The target is the PpiC domain of a parvulin-like PPIase from Rickettsia typhi.

Target sequence: KEQIKVAHILVKSQKEANTVKTKLSKGGNFNKLAEEFSLDKATASNGGVIGYIILNQSGQLVPEFENKAFALKVNEVSTPVKTDFGWHIIKVLE

Starting nanobody, numbered sequentially rather than by an antibody scheme: EVQLVESGGGLVQPGGSLRLSCAASGFTLDNYVSSWVRQAPGKGLEWIGRINPFGDTKYNPSLKSLVTISRDNSKNTLYLQMNSLRAEDTATYYCATYGLYDPRGGRYYWGQGTTVTVSS

In silico complex, binder last:
Amino acid sequence: KEQIKVAHILVKSQKEANTVKTKLSKGGNFNKLAEEFSLDKATASNGGVIGYIILNQSGQLVPEFENKAFALKVNEVSTPVKTDFGWHIIKVLE
Amino acid sequence: EVQLVESGGGLVQPGGSLRLSCAASGFTLDNYVSSWVRQAPGKGLEWIGRINPFGDTKYNPSLKSLVTISRDNSKNTLYLQMNSLRAEDTATYYCATYGLYDPRGGRYYWGQGTTVTVSS
């Protein structure tokens, strides 16, 4: 199975996720928006970078996130994705 | 060191109520999804329900009317309230947590369980 390198911006509400998505579509920098908005403190200061993930590797990421991420092309930014942790904007980096 | 310790089990009469506790240390429950799971003697694991970081709960439909999950973030403790207990609720009850991700595979934690016996 292919692996991908991913980043994300985690926010509490769909409204906040839509705001981030809009800023991205207007040319906003993903890394800076992650630093500014993301609730995931483990990755926010590093541009939201999670690292490499492999499809269907149990326990690595929640399924909703993983399935969306593997549907993206490199450099593509997702629509908002809901998990039990909040709302994610996902970007595939490699 | 991450630890989950369940307590509050014991012998209870049918129709009774019981509150189980799960105390967490080494991490804070407010950033994890927290679950209760039980295993009756000789049976497989049965999921009871979970509470997410925002306090939203979801339950096994067959148990929904009998159980309530709550969390007290100031005590870093997860609770399971059980009502109208029946002999079939006799089981070992575990709390389990999971985080969003962990590159080393340590995002799932389980307690050692507390035993509930429902008998006259």
């Amino acid at each position: 199975k292919e692996q991908i390198k991913v980043a994300h911006i985690l926010v509490k509400s769909q409204k906040e996720a839509n705001t981030v998505k809009t800023k991205l579509s207007k040319g906003g920098n993903f890394n800076k928006l992650a630093e500014e908005f993301s609730l995931d403190k483990a990755t926010a200061s590093n541009g939201g970078v999670i690292g490499y993930i492999i499809l269907n590797q149990s326990g690595q990421l929640v399924p909703e996130f993983e399935n969306k991420a593997f549907a993206l092309k490199v450099n593509e930014v997702s629509t908002p994705v809901k998990t039990d942790f909040g709302w994610h904007i996902i970007k595939v980096l490699e | 060191e991450v630890q989950l310790v369940e307590s509050g089990g014991g012998l209870v009469q049918p129709g009774g109520s019981l509150r189980l506790s799960c105390a967490a240390s080494g991490f804070t429950l407010d950033n994890y999804v927290s679950s209760w799971v039980r295993q009756a003697p000789g049976k497989g694991l049965e999921w009871i329900g979970r509470i997410n970081p925002f306090g939203d709960t979801k339950y096994n439909p067959s148990l929904k009317s009998l159980v309530t999950i709550s969390r007290d973030n100031s005590k870093n403790t997860l609770y399971l309230q059980m009502n109208s207990l029946r002999a079939e609720d006799t089981a070992t009850y575990y709390c389990a947590t999971y985080g969003l991700y962990d590159p080393r595979g340590g995002r799932y934690y389980w307690g050692q369980g507390t035993t509930v016996t429902v008998s006259s």

All structures and binding effects described here are computed, and only experiments could confirm them.

The first design combines Phe54Asp in the binder's CDR2 with Tyr101Val in its CDR3, and fares as poorly in silico as the starting nanobody. Two aromatic rings give way to an acid and a small branched side chain. Neither version has a reliable placement on the target, so the starting sequence remains the template, the best design so far and the basis for the next replacements.

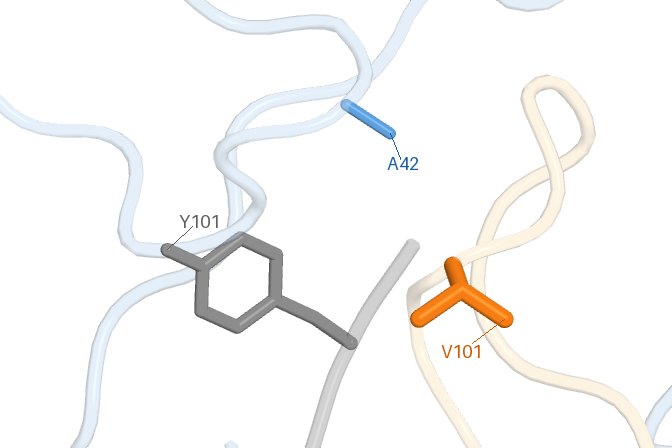
Tyr101Val near target Ala42, with the old binder laid onto the new pose, the old side chain in gray, the new one in orange and the target in blue. These views use one predicted model apiece and draw its polar contacts as dashes; the discussion ignores those that don't recur across predictions.

Pairing Arg50Ile in CDR2 with Tyr101Gln also makes no headway in silico. Removing a positive charge and exchanging a ring for an amide leaves the binder's position uncertain, and the template is unchanged.

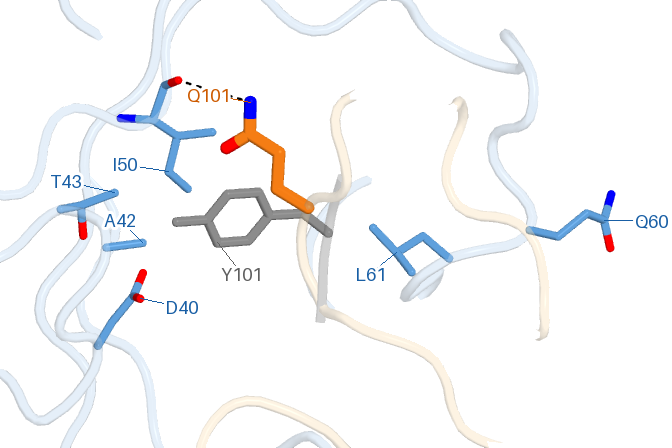
Tyr101Gln with target Asp40, Ala42, Thr43, Ile50, Gln60 and Leu61.

Pro53His alone performs just as poorly as the template. Histidine replaces a rigid CDR2 residue with a polar ring, but there are still no trustworthy contacts to interpret, and proline stays.

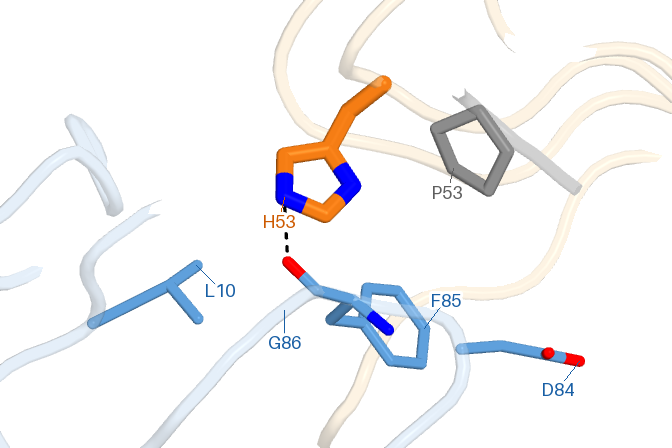
Pro53His with target Leu10, Asp84, Phe85 and Gly86.

With Tyr32Arg in CDR1 and Leu100Phe in CDR3, the design outperforms the template by a wide margin in silico. A credible pose emerges, with binder Phe100 lying among target His8, Ile50, Leu61, Val62, Phe65, Phe85 and His88, and its backbone hydrogen-bonded to that of target Val62. This hydrophobic and aromatic pocket plausibly suits a phenyl ring. Binder Arg32 only grazes target Phe85, but the replacements arrive together, so neither can take sole credit. Both enter the template.

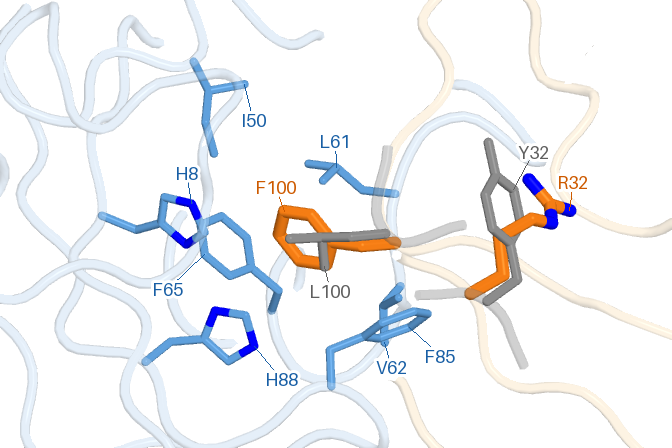
Leu100Phe and Tyr32Arg, with target residues including Leu61, Val62, Phe65 and Phe85.

The design carrying Phe54Glu and, in CDR3, Arg107Met underperforms severely in silico. In the template, binder Phe54 rests against target Lys12, Leu39, Phe85 and Gly86, while binder Arg107 lies along the target loop from Gly59 to Val62 and hydrogen-bonds to the Gly59 backbone. After the replacements, the binder can no longer be placed reliably. Glutamate lacks the ring's nonpolar surface and methionine's side chain cannot donate that hydrogen bond, so either could be responsible. Both are dropped.

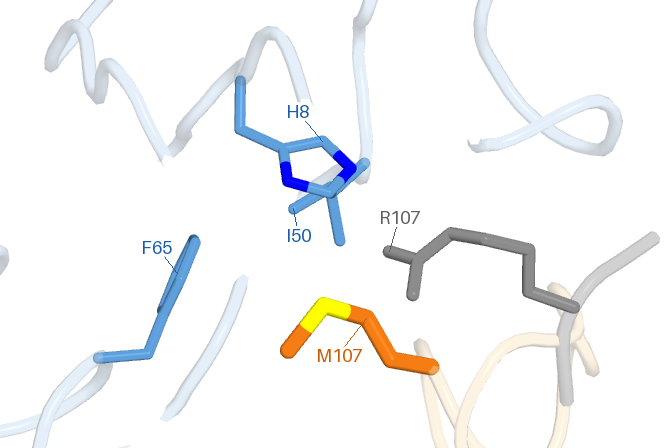
Arg107Met with target His8, Ile50 and Phe65, the old binder overlaid on the new pose.

Gly106Asn, a single CDR3 replacement, outperforms the template in silico and is carried forward. Both glycine and asparagine make only marginal contact with target Gly59, so the contacts do not explain the gain. One possibility is that replacing a flexible glycine steadies the loop.

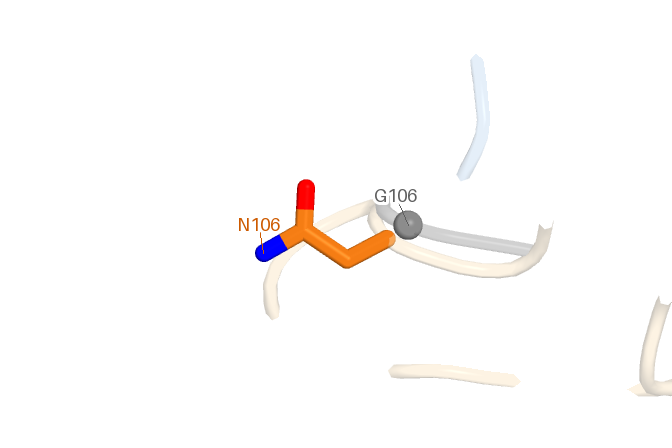
Gly106Asn, with no target residue near enough to be drawn.

Phe100Leu together with Tyr101His falls far below the template in silico. Binder Leu100 retains only target Phe85 and His88 from the pocket and loses the backbone bond to target Val62. Binder Tyr101 had covered target Ile50, Gln60 and Leu61, whereas histidine contacts and hydrogen-bonds to target Asp40. Binder Asp102 and Arg107 also lose their hydrogen bonds to the target loop, although binder Asn106 gains one. CDR3 appears to sit less fully in its site, and the pair is discarded.

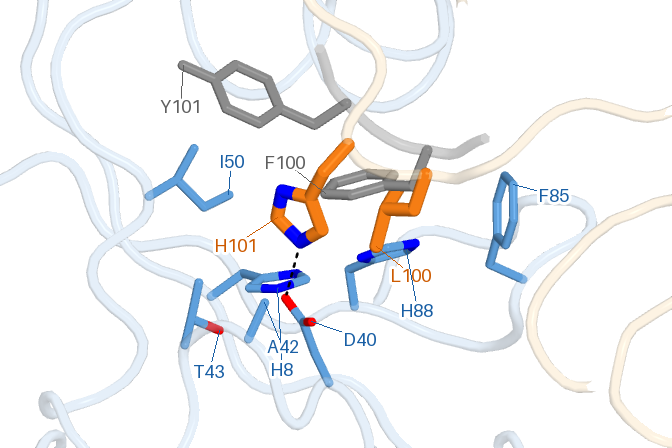
Phe100Leu and Tyr101His, with target residues including Asp40, Ile50, Phe85 and His88.

Combining Arg50Lys with Pro103Leu in CDR3 gives a design that underperforms in silico. Both positions go from faint to fuller contact: binder Lys50 forms a salt bridge with target Asp84, and binder Leu103 lies against target Ser58 through Leu61. Binder Arg104 also gains a salt bridge to target Glu66. However, binder Phe100 loses target Ile50, and binder Asp102 loses its backbone bond to target Gln60. The added contacts may not compensate for disturbing CDR3, and the template stands.

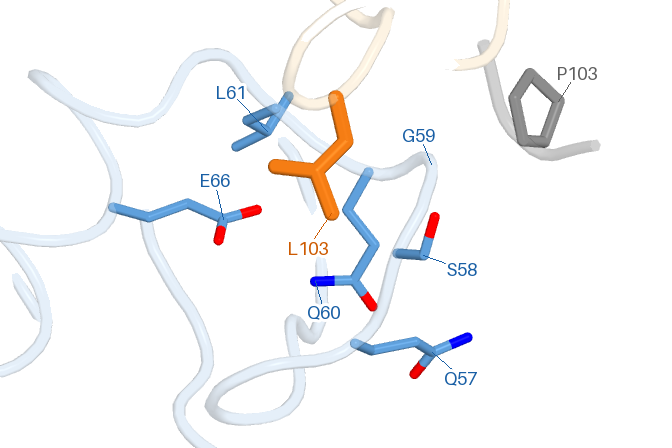
Pro103Leu with target Gln57 through Leu61 and Glu66, the old binder overlaid on the new pose.

The CDR3 pair Gly99Thr and Arg107Gln also underperforms in silico. Position 99 of the binder has little target contact either way. Binder Gln107 hydrogen-bonds to the backbones of target Gly59 and Gln60, but lacks the longer arginine's reach to target Leu61 and Val62. The backbone bonds from binder Phe100 to target Val62 and from binder Asp102 to target Gln60 both disappear, which may account for the decline. The design is set aside.

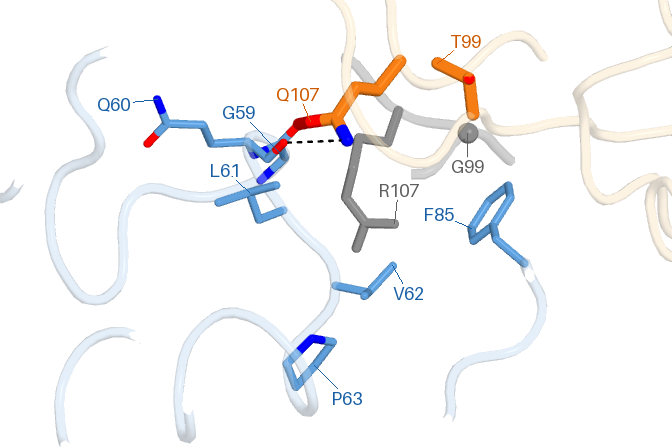
Arg107Gln and Gly99Thr, with target Gly59 through Pro63 and Phe85.

When Gly99Thr is paired with Phe100Leu, the design outperforms the template in silico and takes its place. Binder Leu100 gives up target His8, Ile50 and Phe65, but keeps Leu61, Val62, Phe85 and His88, along with the backbone bond to Val62. Binder Thr99, like glycine, only brushes target Val62 and Phe85.

Elsewhere, binder Asn52 and Tyr101 gain hydrogen bonds to the backbones of target Asp84 and Tyr52, respectively. Binder Tyr98 gains contact with target Val62, while binder Phe54 leaves target Phe85 and Gly86. Threonine may shape the loop so that leucine and its neighbors fit well.

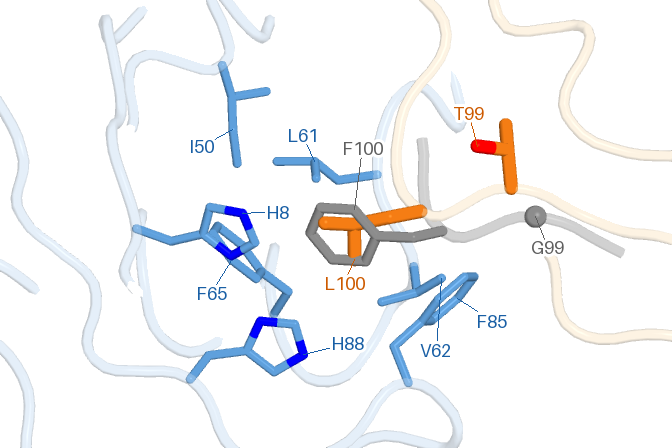
Phe100Leu and Gly99Thr, with target residues including Leu61, Val62, Phe85 and His88.

Asn31Asp in CDR1, made alongside Thr99Gly, underperforms by a large margin in silico and is not kept. Both positions stay at the fringe of target Phe85, but binder Tyr101 loses its bond to target Tyr52, and the backbone of binder Pro103 switches its hydrogen bond from target Gln60 to Gln57. This fits a role for threonine in shaping CDR3, although the added negative charge could also contribute.

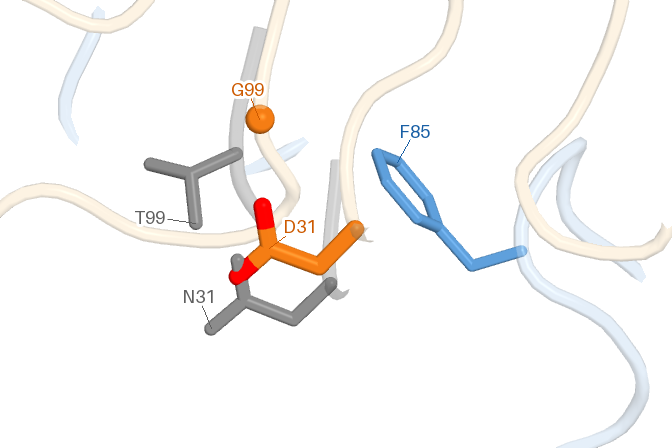
Thr99Gly and Asn31Asp beside target Phe85.

A design with Arg50Lys and Thr99Trp trails far behind the template in silico. Lysine preserves the salt bridge that binder Arg50 now makes with target Asp84, and tryptophan rests on target Phe85. Meanwhile, binder Asn52 loses its bond to target Asp84, binder Pro53 loses target Phe85, and binder Tyr98 loses target Val62. The bulky indole may displace its neighbors, though its effect is not isolated. Neither replacement is retained.

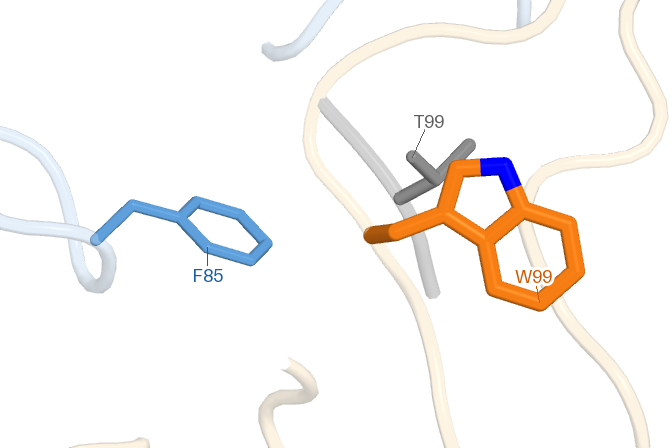
Thr99Trp beside target Phe85.

Asn31Ile performs about level with the template in silico. Asparagine had only skimmed target Phe85, while isoleucine lies against target Lys41. Binder Arg50 also comes close to the like charge of target Lys82. These changes may offset each other or simply matter little, and the template keeps Asn31.

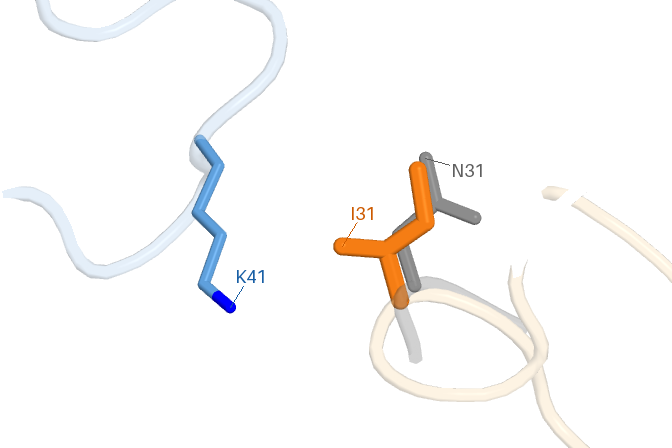
Asn31Ile beside target Lys41.

With Asn31Val and, in CDR3, Tyr98Arg, the design underperforms in silico. Valine is as peripheral as the asparagine it replaces. Binder Tyr98 had covered target Val62 and Phe85 while hydrogen-bonding to target Asp84. Arginine forms a salt bridge with that aspartate but gives up the nonpolar contacts, and binder Asn52 loses its bond to the aspartate's backbone. The charge pair seems not to repay those losses, and the template stays.

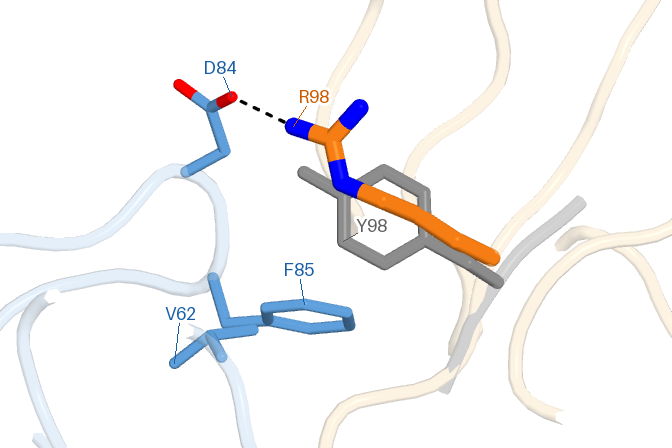
Tyr98Arg with target Val62, Asp84 and Phe85.

Tyr98Arg combined with Leu100Phe likewise underperforms in silico. Binder Arg98 makes the same trade at target Asp84, again with loss of the binder's Asn52 hydrogen bond. Binder Phe100 regains target His8, Ile50 and Phe65, but binder Tyr101 loses its bond to target Tyr52 and its contact with target Ile53. A fuller pocket is not enough in this combination, so neither replacement is adopted.

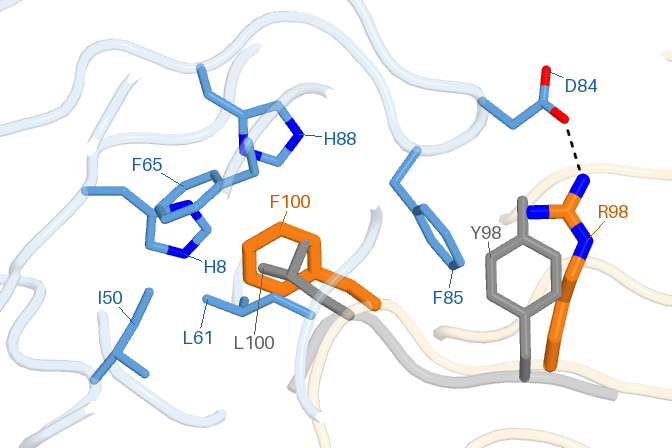
Leu100Phe and Tyr98Arg, with target residues including His8, Ile50, Phe65, Asp84 and Phe85.

Phe54Tyr leaves performance in silico essentially unchanged. Binder Phe54 contacts target Leu10, Val11, Lys12 and Leu39, and tyrosine keeps only the leucines. Binder Tyr101 also loses target Ile53, and binder Arg107 loses target Gln60. A ring against the target leucines may be sufficient here, but the template retains phenylalanine.

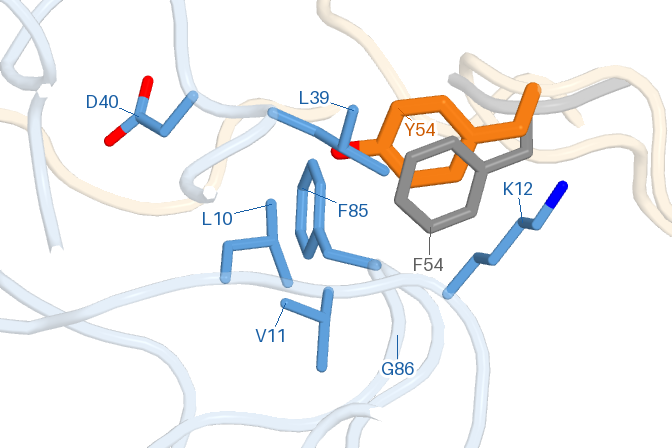
Phe54Tyr, with target residues including Leu10, Val11, Lys12 and Leu39.

Tyr98Arg with Asp102Asn in CDR3 roughly matches the template in silico and does not replace it. Here binder Arg98 only grazes target Val62 and Phe85 and forms no salt bridge, while binder Asn52 keeps its hydrogen bond. Binder Asn102 preserves the backbone bond to target Gln60, which needs no side-chain charge. Binder Arg107 loses its bond to target Gly59, but binder Asn106 gains a backbone bond there, possibly compensating.

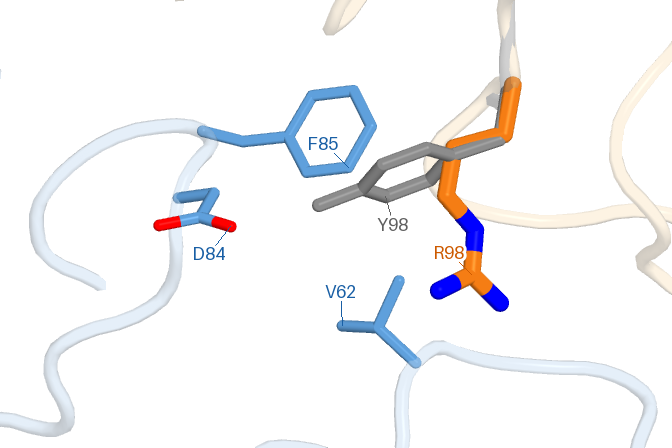
Tyr98Arg beside target Val62, Asp84 and Phe85.

The best design overall is the template established by Gly99Thr and Phe100Leu. It differs from the start by Tyr32Arg, Gly99Thr and Gly106Asn, since position 100 has returned to leucine. It far outperforms the starting nanobody in silico, and its interface is predicted with moderate confidence.

Final sequence: EVQLVESGGGLVQPGGSLRLSCAASGFTLDNRVSSWVRQAPGKGLEWIGRINPFGDTKYNPSLKSLVTISRDNSKNTLYLQMNSLRAEDTATYYCATYTLYDPRGNRYYWGQGTTVTVSS

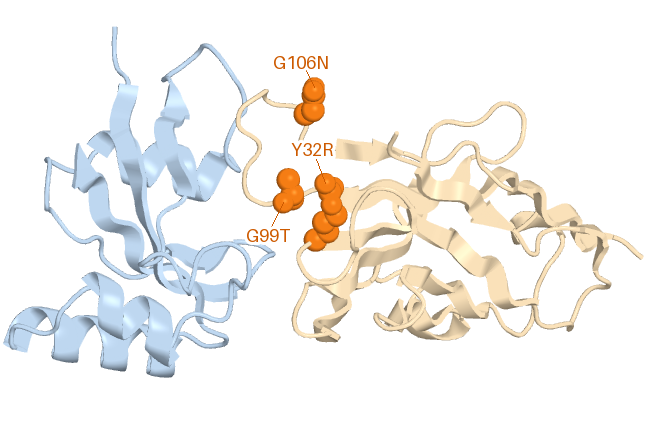
The whole final complex, with the target in pale blue, the binder in pale orange and the side chains that differ from the start as orange spheres.

Against this target, the predictions favor a CDR3 that places a hydrophobic residue 100 in the pocket formed by target Leu61, Val62, Phe85 and His88. Phenylalanine serves beside binder Gly99, and leucine does better when paired with Thr99. Around it, the favored binder has Tyr98 on target Val62 and Phe85, Tyr101 on target Ile50 and Leu61, and a long, hydrogen-bonding Arg107 along the target's Gly59 to Val62 loop. The backbones of binder residues 100 and 102 pair with that same loop.

In the binder's CDR2, the predictions favor an aromatic residue 54 against target Leu10 and Leu39, with Arg50 and Asn52 engaging target Asp84. Binder Asn106 helps despite little direct contact, while Arg32 is present in every improved design but is never tested alone.

The models disfavor designs with binder Gly99 next to Leu100, a bulky residue 99, an acidic residue 54 or a shorter residue 107, although these lessons come from combined replacements. They also argue against adding a salt bridge or extra packing at the expense of existing hydrogen bonds to the target's backbone.